The target was the kinase-associated protein KapB from Bacilli.

Target sequence: MAEFEKGALVKAHYKTGIYVGEVVEDRNRFYLVKILAVDKHPMQGDLHNPGQTEDVFFHQRKALSFNEKANVQKEAVHPFEEDTVPDYEASLKQAVEKLKTKLTRRETEFNQNAKQQLEDLESQYFKS

Starting nanobody, numbered sequentially along the chain: EVQLVESGGGLVQAGDSLRLSCTASGRTIDDFAVAWFRQAPGKEREFVSVIRHRYRVRDYADSVRGRFSISADSAKNTVYLQMNSLKPEDTAVYYCAVDLSKSGGIPREPKKYTHWGQGTQVTVSS

Computed backbone of the complex, before any changes:
Amino acid sequence: MAEFEKGALVKAHYKTGIYVGEVVEDRNRFYLVKILAVDKHPMQGDLHNPGQTEDVFFHQRKALSFNEKANVQKEAVHPFEEDTVPDYEASLKQAVEKLKTKLTRRETEFNQNAKQQLEDLESQYFKS
Amino acid sequence: EVQLVESGGGLVQAGDSLRLSCTASGRTIDDFAVAWFRQAPGKEREFVSVIRHRYRVRDYADSVRGRFSISADSAKNTVYLQMNSLKPEDTAVYYCAVDLSKSGGIPREPKKYTHWGQGTQVTVSS
């Protein structure tokens, strides 16, 4: 398991999303990570029953914001292996598009509901 | 071109400490991953530790975690491996190696490393 010092650039897995961030503090079992970019947008819907709509309250989950800080379990923090940190807004747009593409590959009720939530989030992120 | 010179090996007794040095020339150690590998007779090269000083990240094989410590001195262009509480099973030729990629990666696989030192022998007697 890699060990990161304060200031290290990392990829952090947090509540089904994946982010590029900077380690701010070592908190024993966690790193406090400051978010710099979105690599993978969080899944929509119930995290306890993924892919199921029975007895599911569909939850909308925003990606973490630029410079937001999160406690990430050390096992979920990995080296940032790329040359440069992407622009936050560009990375968010790309992450939203990737998830929309994934959700349209199969026409399930879950995917349709998740896509609606993501499209609503998209309108909130990128107001014209 | 990067060239690597290891030093600090020797014959010691179980429980002793040694510090290995890997001095690079041609490029700053801040620009690449620097790793230690070891090879005992009849065995394959085994990952020991790695540092990317610029990226503030390091890693250790489980067999040495807590006993060995990797560090860097950019002014001397040198990476150190402090080996404490040495055991007979630590006996091996220790190699310094570099991965010249500019990513923050800290690979454990020897094939990812393109430049290697000639090795320094560490022998730990019981």

All structures and outcomes described here were computed, and no affinity was measured.

## Mutant 1: positions 56 and 58

In the binder's CDR2, arginine 56 was changed to serine and arginine 58 to tyrosine. Arg56 had formed a backbone hydrogen bond with target Glu5 and rested against Glu5, Gly7 and Ala8. Arg58 had paired backbones with target Glu3 and formed a salt bridge with Glu5.

Compared with the starting design, the first incumbent, the pair produced much looser predicted binding. No reliable pose emerged. Removing positive charge beside an acidic strand probably hurt, although neither substitution could be blamed individually.

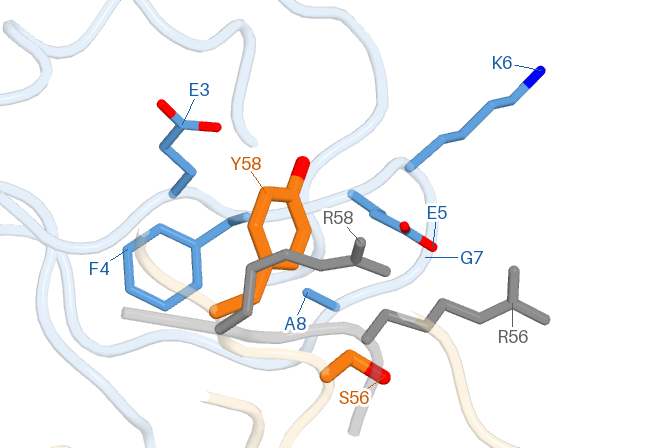
Arginine 56 to serine and arginine 58 to tyrosine near target Glu3 to Ala8, with old side chains gray, new ones orange and target residues blue. Each close-up shows one of several predicted models, with close polar atoms joined by dashes; the text goes by what most predictions agree on, which may be fewer bonds.

## Mutant 2: position 104

Glycine 104 to glutamate altered a CDR3 residue whose backbone was hydrogen-bonded to that of target Phe80. Predicted binding went down, and the placement became uncertain. The new carboxylate may have been repelled by target Glu81, Glu82 and Asp83.

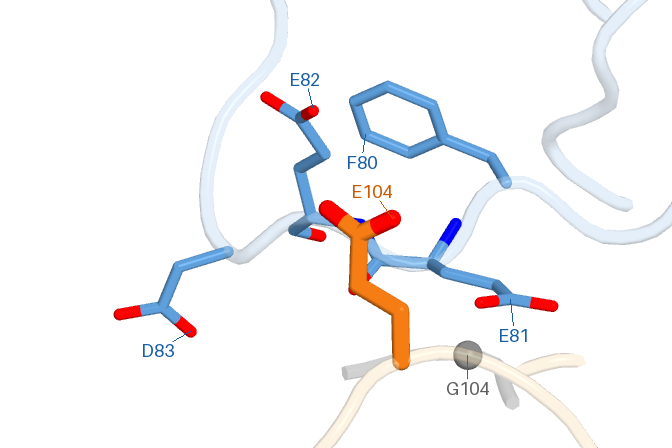
Glycine 104 to glutamate, overlaid on the earlier pose, near target Phe80 to Asp83.

## Mutant 3: position 59

Aspartate 59 to glycine removed a CDR2 side chain that lay against target Ala2. The mutant was expected to bind far less avidly than the incumbent. It had no dependable pose, perhaps because glycine both gave up the contact and loosened the backbone.

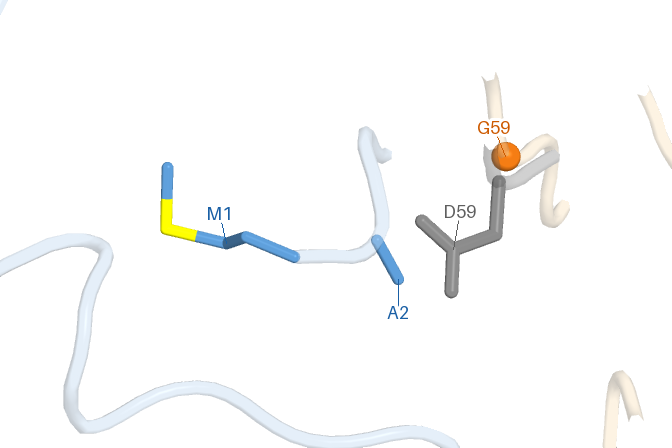
Aspartate 59 to glycine near target Met1 and Ala2.

## Mutant 4: positions 59 and 105

Aspartate 59 to leucine, beside target Ala2, was combined with glycine 105 to proline in CDR3, where the glycine had grazed target Phe80 and Glu81. For predicted binding, the combination was very harmful. With the pose unresolved, either the lost carboxylate or a stiffened loop could have been responsible.

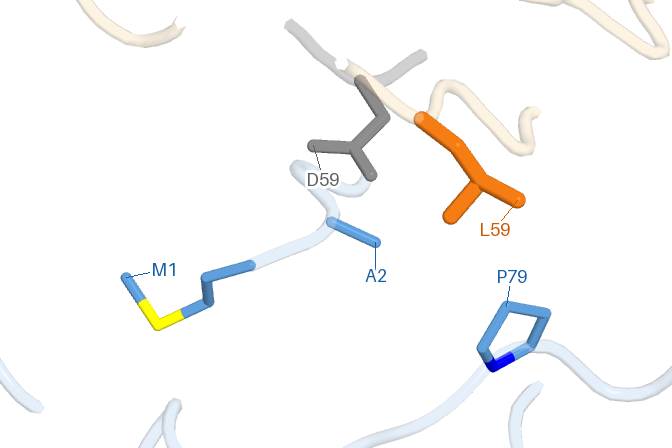
Aspartate 59 to leucine near target Met1, Ala2 and Pro79.

## Mutant 5: position 106

Isoleucine 106 to proline replaced a CDR3 side chain nestled against target Ala2 and Pro79. It produced looser predicted binding than the incumbent and no trustworthy pose. Proline's short, rigid ring may have been unable to reach this nonpolar patch.

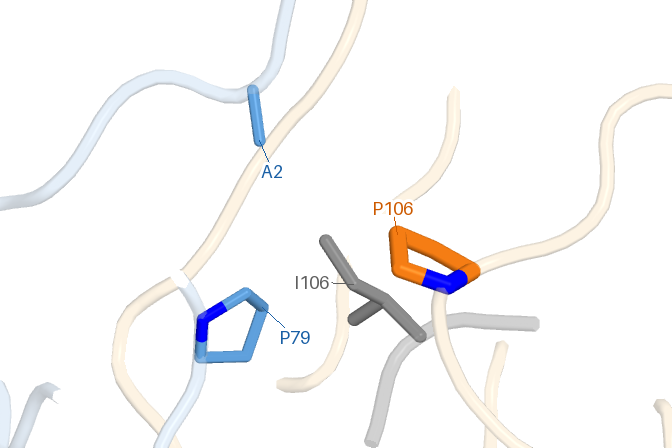
Isoleucine 106 to proline near target Ala2 and Pro79.

## Mutant 6: position 57

Valine 57 to methionine lengthened the CDR2 side chain that leaned on target Phe4. Computed binding fell sharply, and the binder could not be placed with confidence. Compact, beta-branched valine favors an extended backbone and probably supported the neighboring strand pairing better.

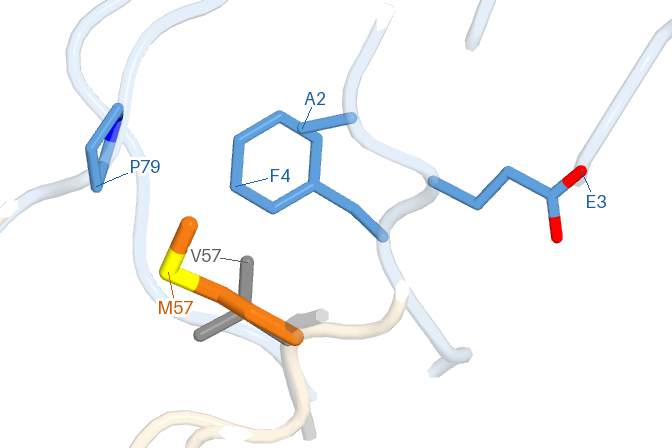
Valine 57 to methionine near target Ala2, Glu3, Phe4 and Pro79.

## Mutant 7: position 106

Isoleucine 106 to tryptophan put an aromatic side chain at the contact with target Ala2 and Pro79. This mutant was predicted to bind much less avidly than the incumbent. No convincing pose was found, and the indole may simply have been too bulky.

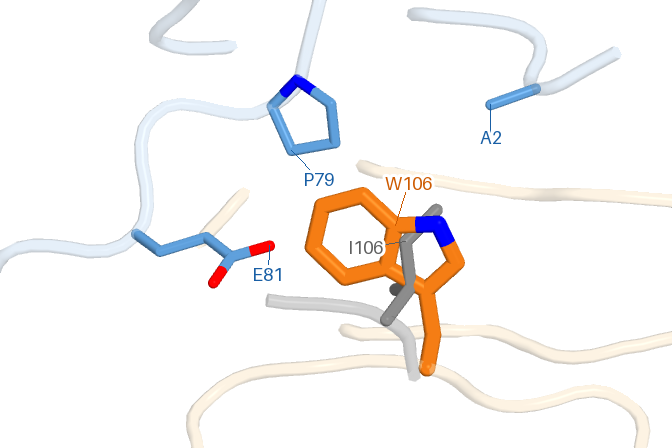
Isoleucine 106 to tryptophan near target Ala2, Pro79 and Glu81.

## Mutant 8: position 106

Isoleucine 106 to leucine moved the branch point of the side chain touching target Ala2 and Pro79. For predicted binding, the substitution was beneficial, and this mutant became the incumbent.

Leu106 kept only the Ala2 contact, but the interface shifted. Binder Arg52 and Arg54 gained salt bridges to target Glu81 and Asp83, respectively, and binder Tyr55 settled against Glu81. Binder Arg65 lost its hydrogen bond to target Met1, and binder Ser103 its packing on Glu81. The benefit probably came from this rearrangement, since leucine's own contacts did not explain it.

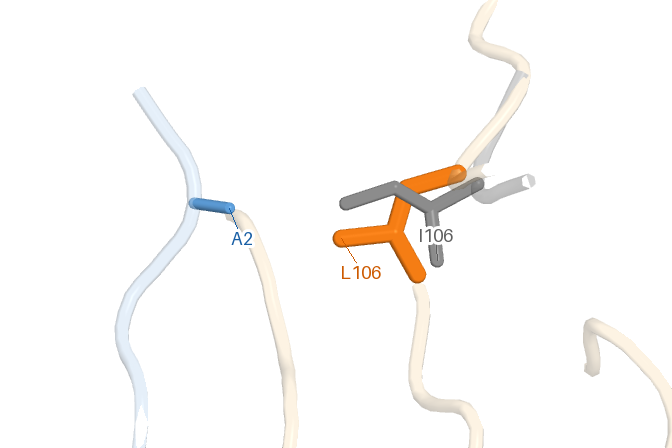
Isoleucine 106 to leucine near target Ala2, with the old binder overlaid on the new pose.

## Mutant 9: positions 57 and 59

Valine 57 to leucine was paired with aspartate 59 to isoleucine. In the Leu106 incumbent, Val57 touched target Phe4, while Asp59 lay against target Met1 and Ala2 and hydrogen-bonded to the Met1 backbone. The pair produced much looser predicted binding, without a reliable pose. Isoleucine's side chain could not supply that hydrogen bond, though the leucine may also have contributed.

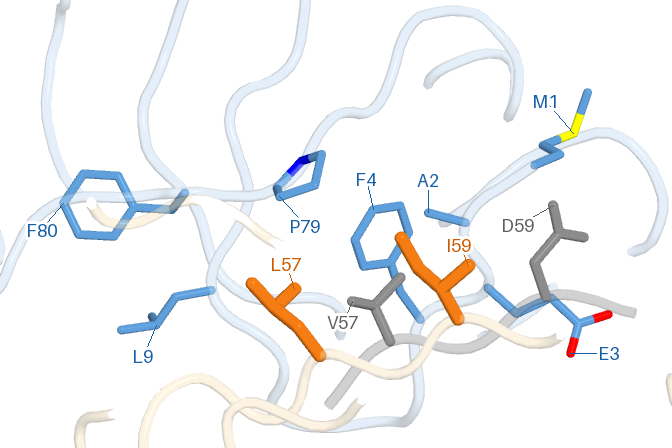
Valine 57 to leucine and aspartate 59 to isoleucine near target Met1 to Phe4 and Pro79.

## Mutant 10: position 56

Arginine 56 to threonine shortened the side chain lying along target Glu5, Gly7 and Ala8. Predicted binding dropped steeply, and the pose was uncertain. Threonine could in principle keep the backbone bond to Glu5, so arginine's reach or charge appeared to matter.

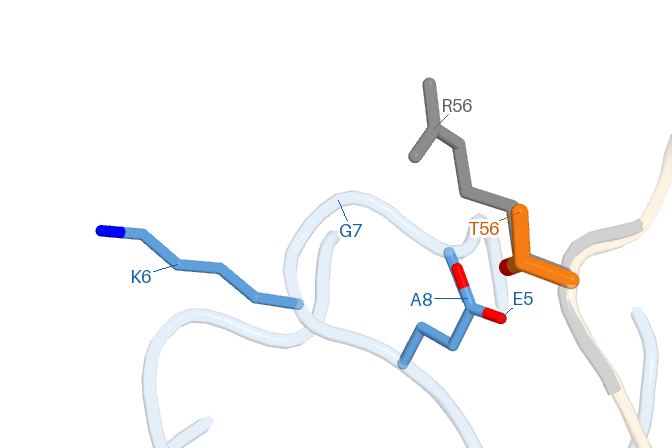
Arginine 56 to threonine, overlaid on the earlier pose, near target Glu5 to Ala8.

## Mutant 11: position 55

Tyrosine 55 to proline removed a CDR2 ring that rested on target Phe80 and Glu81. The mutant was expected to bind far less avidly than the incumbent. No credible pose remained; proline lacked the reach and polar tip of tyrosine and may have distorted the loop.

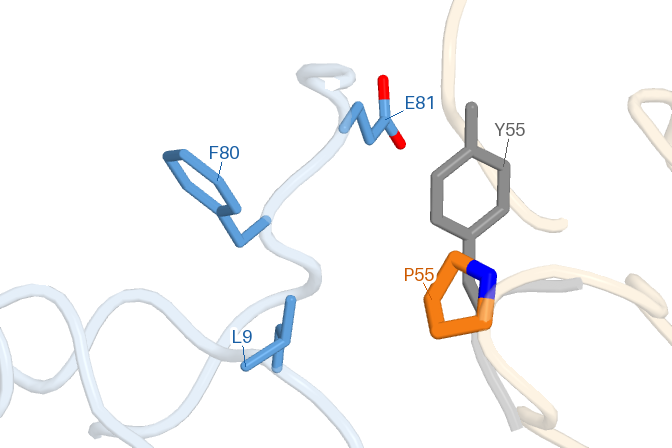
Tyrosine 55 to proline, overlaid on the earlier pose, near target Leu9, Phe80 and Glu81.

## Mutant 12: positions 56 and 108

Arginine 56 to isoleucine, along target Glu5, Gly7 and Ala8, accompanied arginine 108 to leucine in CDR3, where the arginine only brushed target Met1. Together they were very harmful to predicted binding and left the placement unresolved. The earlier threonine result suggested that losing Arg56 could have been enough.

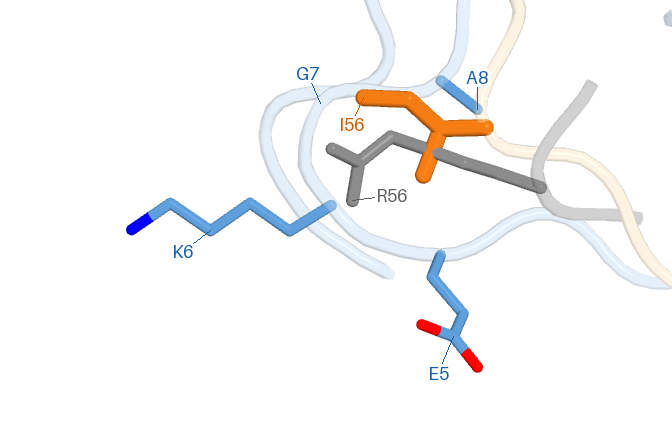
Arginine 56 to isoleucine near target Glu5 to Ala8.

## Mutant 13: positions 57 and 104

Valine 57 to arginine was combined with glycine 104 to asparagine. Val57 had packed against target Phe4, and Gly104 now only skimmed target Glu81. The pair produced far looser predicted binding than the incumbent, with no dependable pose. A long, charged side chain may have suited Phe4 poorly, but the effect of losing glycine could not be separated.

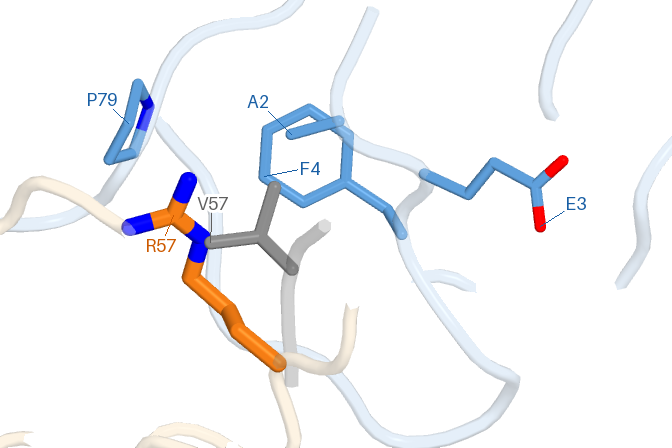
Valine 57 to arginine near target Ala2, Glu3, Phe4 and Pro79.

## Mutant 14: position 59

Aspartate 59 to leucine, this time alone, replaced the residue that touched target Met1 and Ala2 and hydrogen-bonded to the Met1 backbone. Predicted binding went down. Leu59 still lay against Met1 but lost the hydrogen bond and the Ala2 contact, suggesting that the target's amino terminus preferred a polar partner.

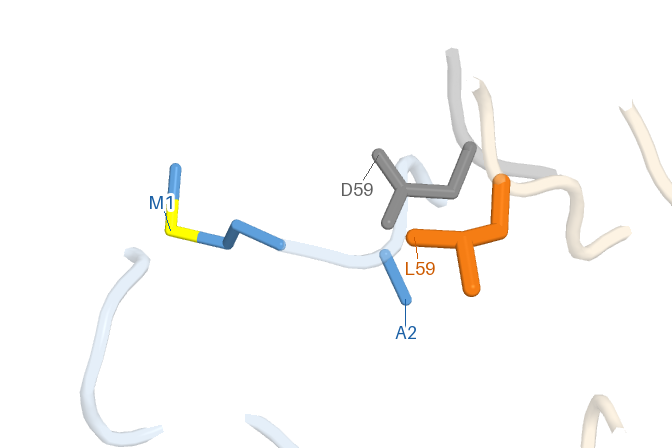
Aspartate 59 to leucine near target Met1 and Ala2.

## Mutant 15: position 55

Tyrosine 55 to arginine exchanged the ring on target Phe80 and Glu81 for a flexible, positive side chain. The mutant was predicted to bind far more avidly than the incumbent and replaced it.

Arg55 hydrogen-bonded to the backbones of target Phe80 and Glu82 and formed a salt bridge with Asp83. Binder Gly104 paired backbones with target Glu81, and binder Arg65 regained its bond to target Met1. The salt bridges from binder Arg52 and Arg54 disappeared, as did the packing of binder Arg58 on target Glu5. One guanidinium group engaging both backbone carbonyls and a carboxylate probably anchored the acidic loop better.

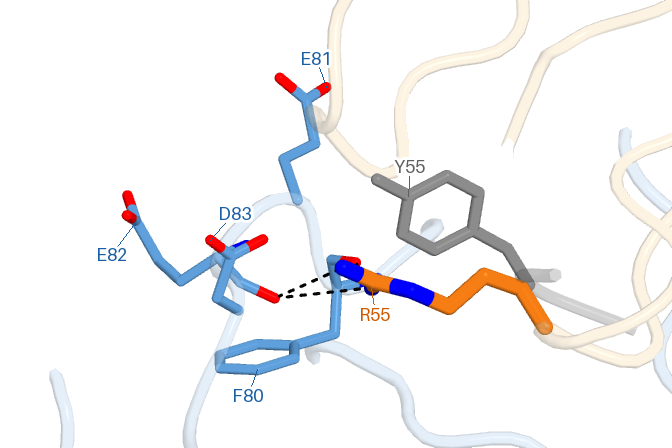
Tyrosine 55 to arginine near target Phe80 to Asp83.

## Mutant 16: positions 105 and 108

Glycine 105 to arginine and arginine 108 to tyrosine altered residues in only glancing contact with target Glu81 and Met1, respectively. For predicted binding the pair was beneficial, and both were carried forward.

Arg105 lay against Glu81, while Tyr108 made no lasting target contact. Binder Asp59 gained packing on target Met1 and a hydrogen bond to the Ala2 backbone. Positive charge nearer the acidic loop may have helped, but neither substitution was tested alone.

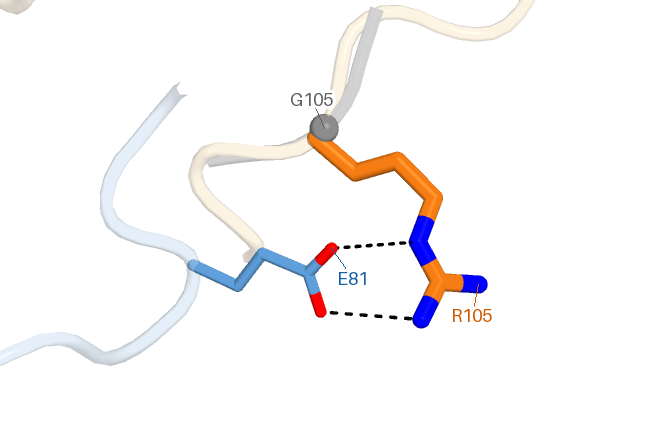
Glycine 105 to arginine near target Glu81.

## Mutant 17: position 55

Arginine 55 to leucine removed the group bonded to target Phe80, Glu82 and Asp83. It produced much looser predicted binding than the incumbent, which was retained. Leu55 merely grazed target Ala8. Binder Gly104 lost its backbone bond to target Glu81, although binder Arg58 again packed on target Glu5. The result supported the inference that this position rewarded hydrogen bonding and charge.

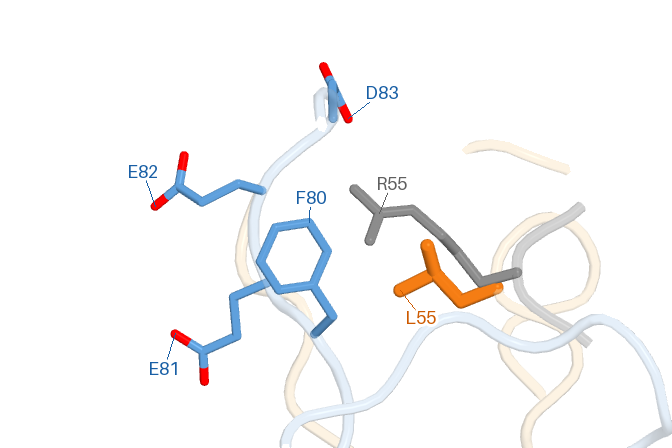
Arginine 55 to leucine near target Phe80 to Asp83.

## The resulting design

The best design was mutant 16, carrying Arg55, Arg105, Leu106 and Tyr108. Its interface was confidently modelled, and its predicted binding far exceeded that of the start.

Final sequence: EVQLVESGGGLVQAGDSLRLSCTASGRTIDDFAVAWFRQAPGKEREFVSVIRHRRRVRDYADSVRGRFSISADSAKNTVYLQMNSLKPEDTAVYYCAVDLSKSGRLPYEPKKYTHWGQGTQVTVSS

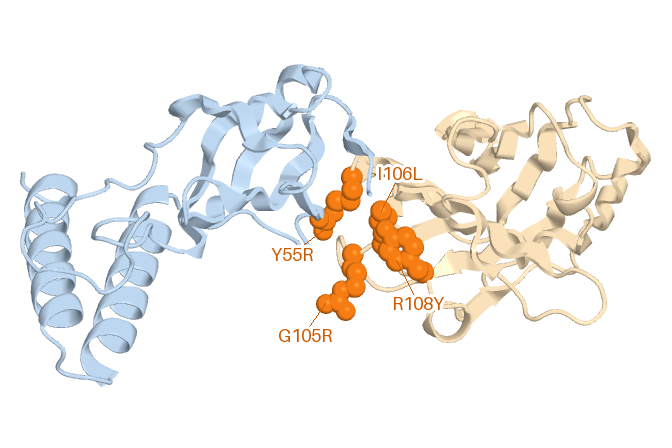
The whole final complex, with the target pale blue, the binder pale orange and side chains differing from the start as orange spheres.

## What the target wanted

The predictions favored a binder that gripped two acidic segments. Along the target's amino-terminal strand, binder Arg56 and Arg58 paired backbones with Glu5 and Glu3, while Arg58 and framework Arg65 supplied salt bridges and framework Tyr60 rested on Glu3. Compact Val57 suited target Phe4, and polar Asp59 suited target Met1 and Ala2.

At the target's loop from Phe80 to Asp83, the predictions favored arginine at binder position 55, glycine at 104 for backbone contact and, less certainly, arginine at 105. Position 106 was best served by leucine, a medium-sized aliphatic side chain that ended against target Pro79.

The predictions disfavored shorter, uncharged residues at 55 and 56, longer ones at 57, glycine or aliphatic residues at 59, negative charge at 104, and proline or tryptophan at 106.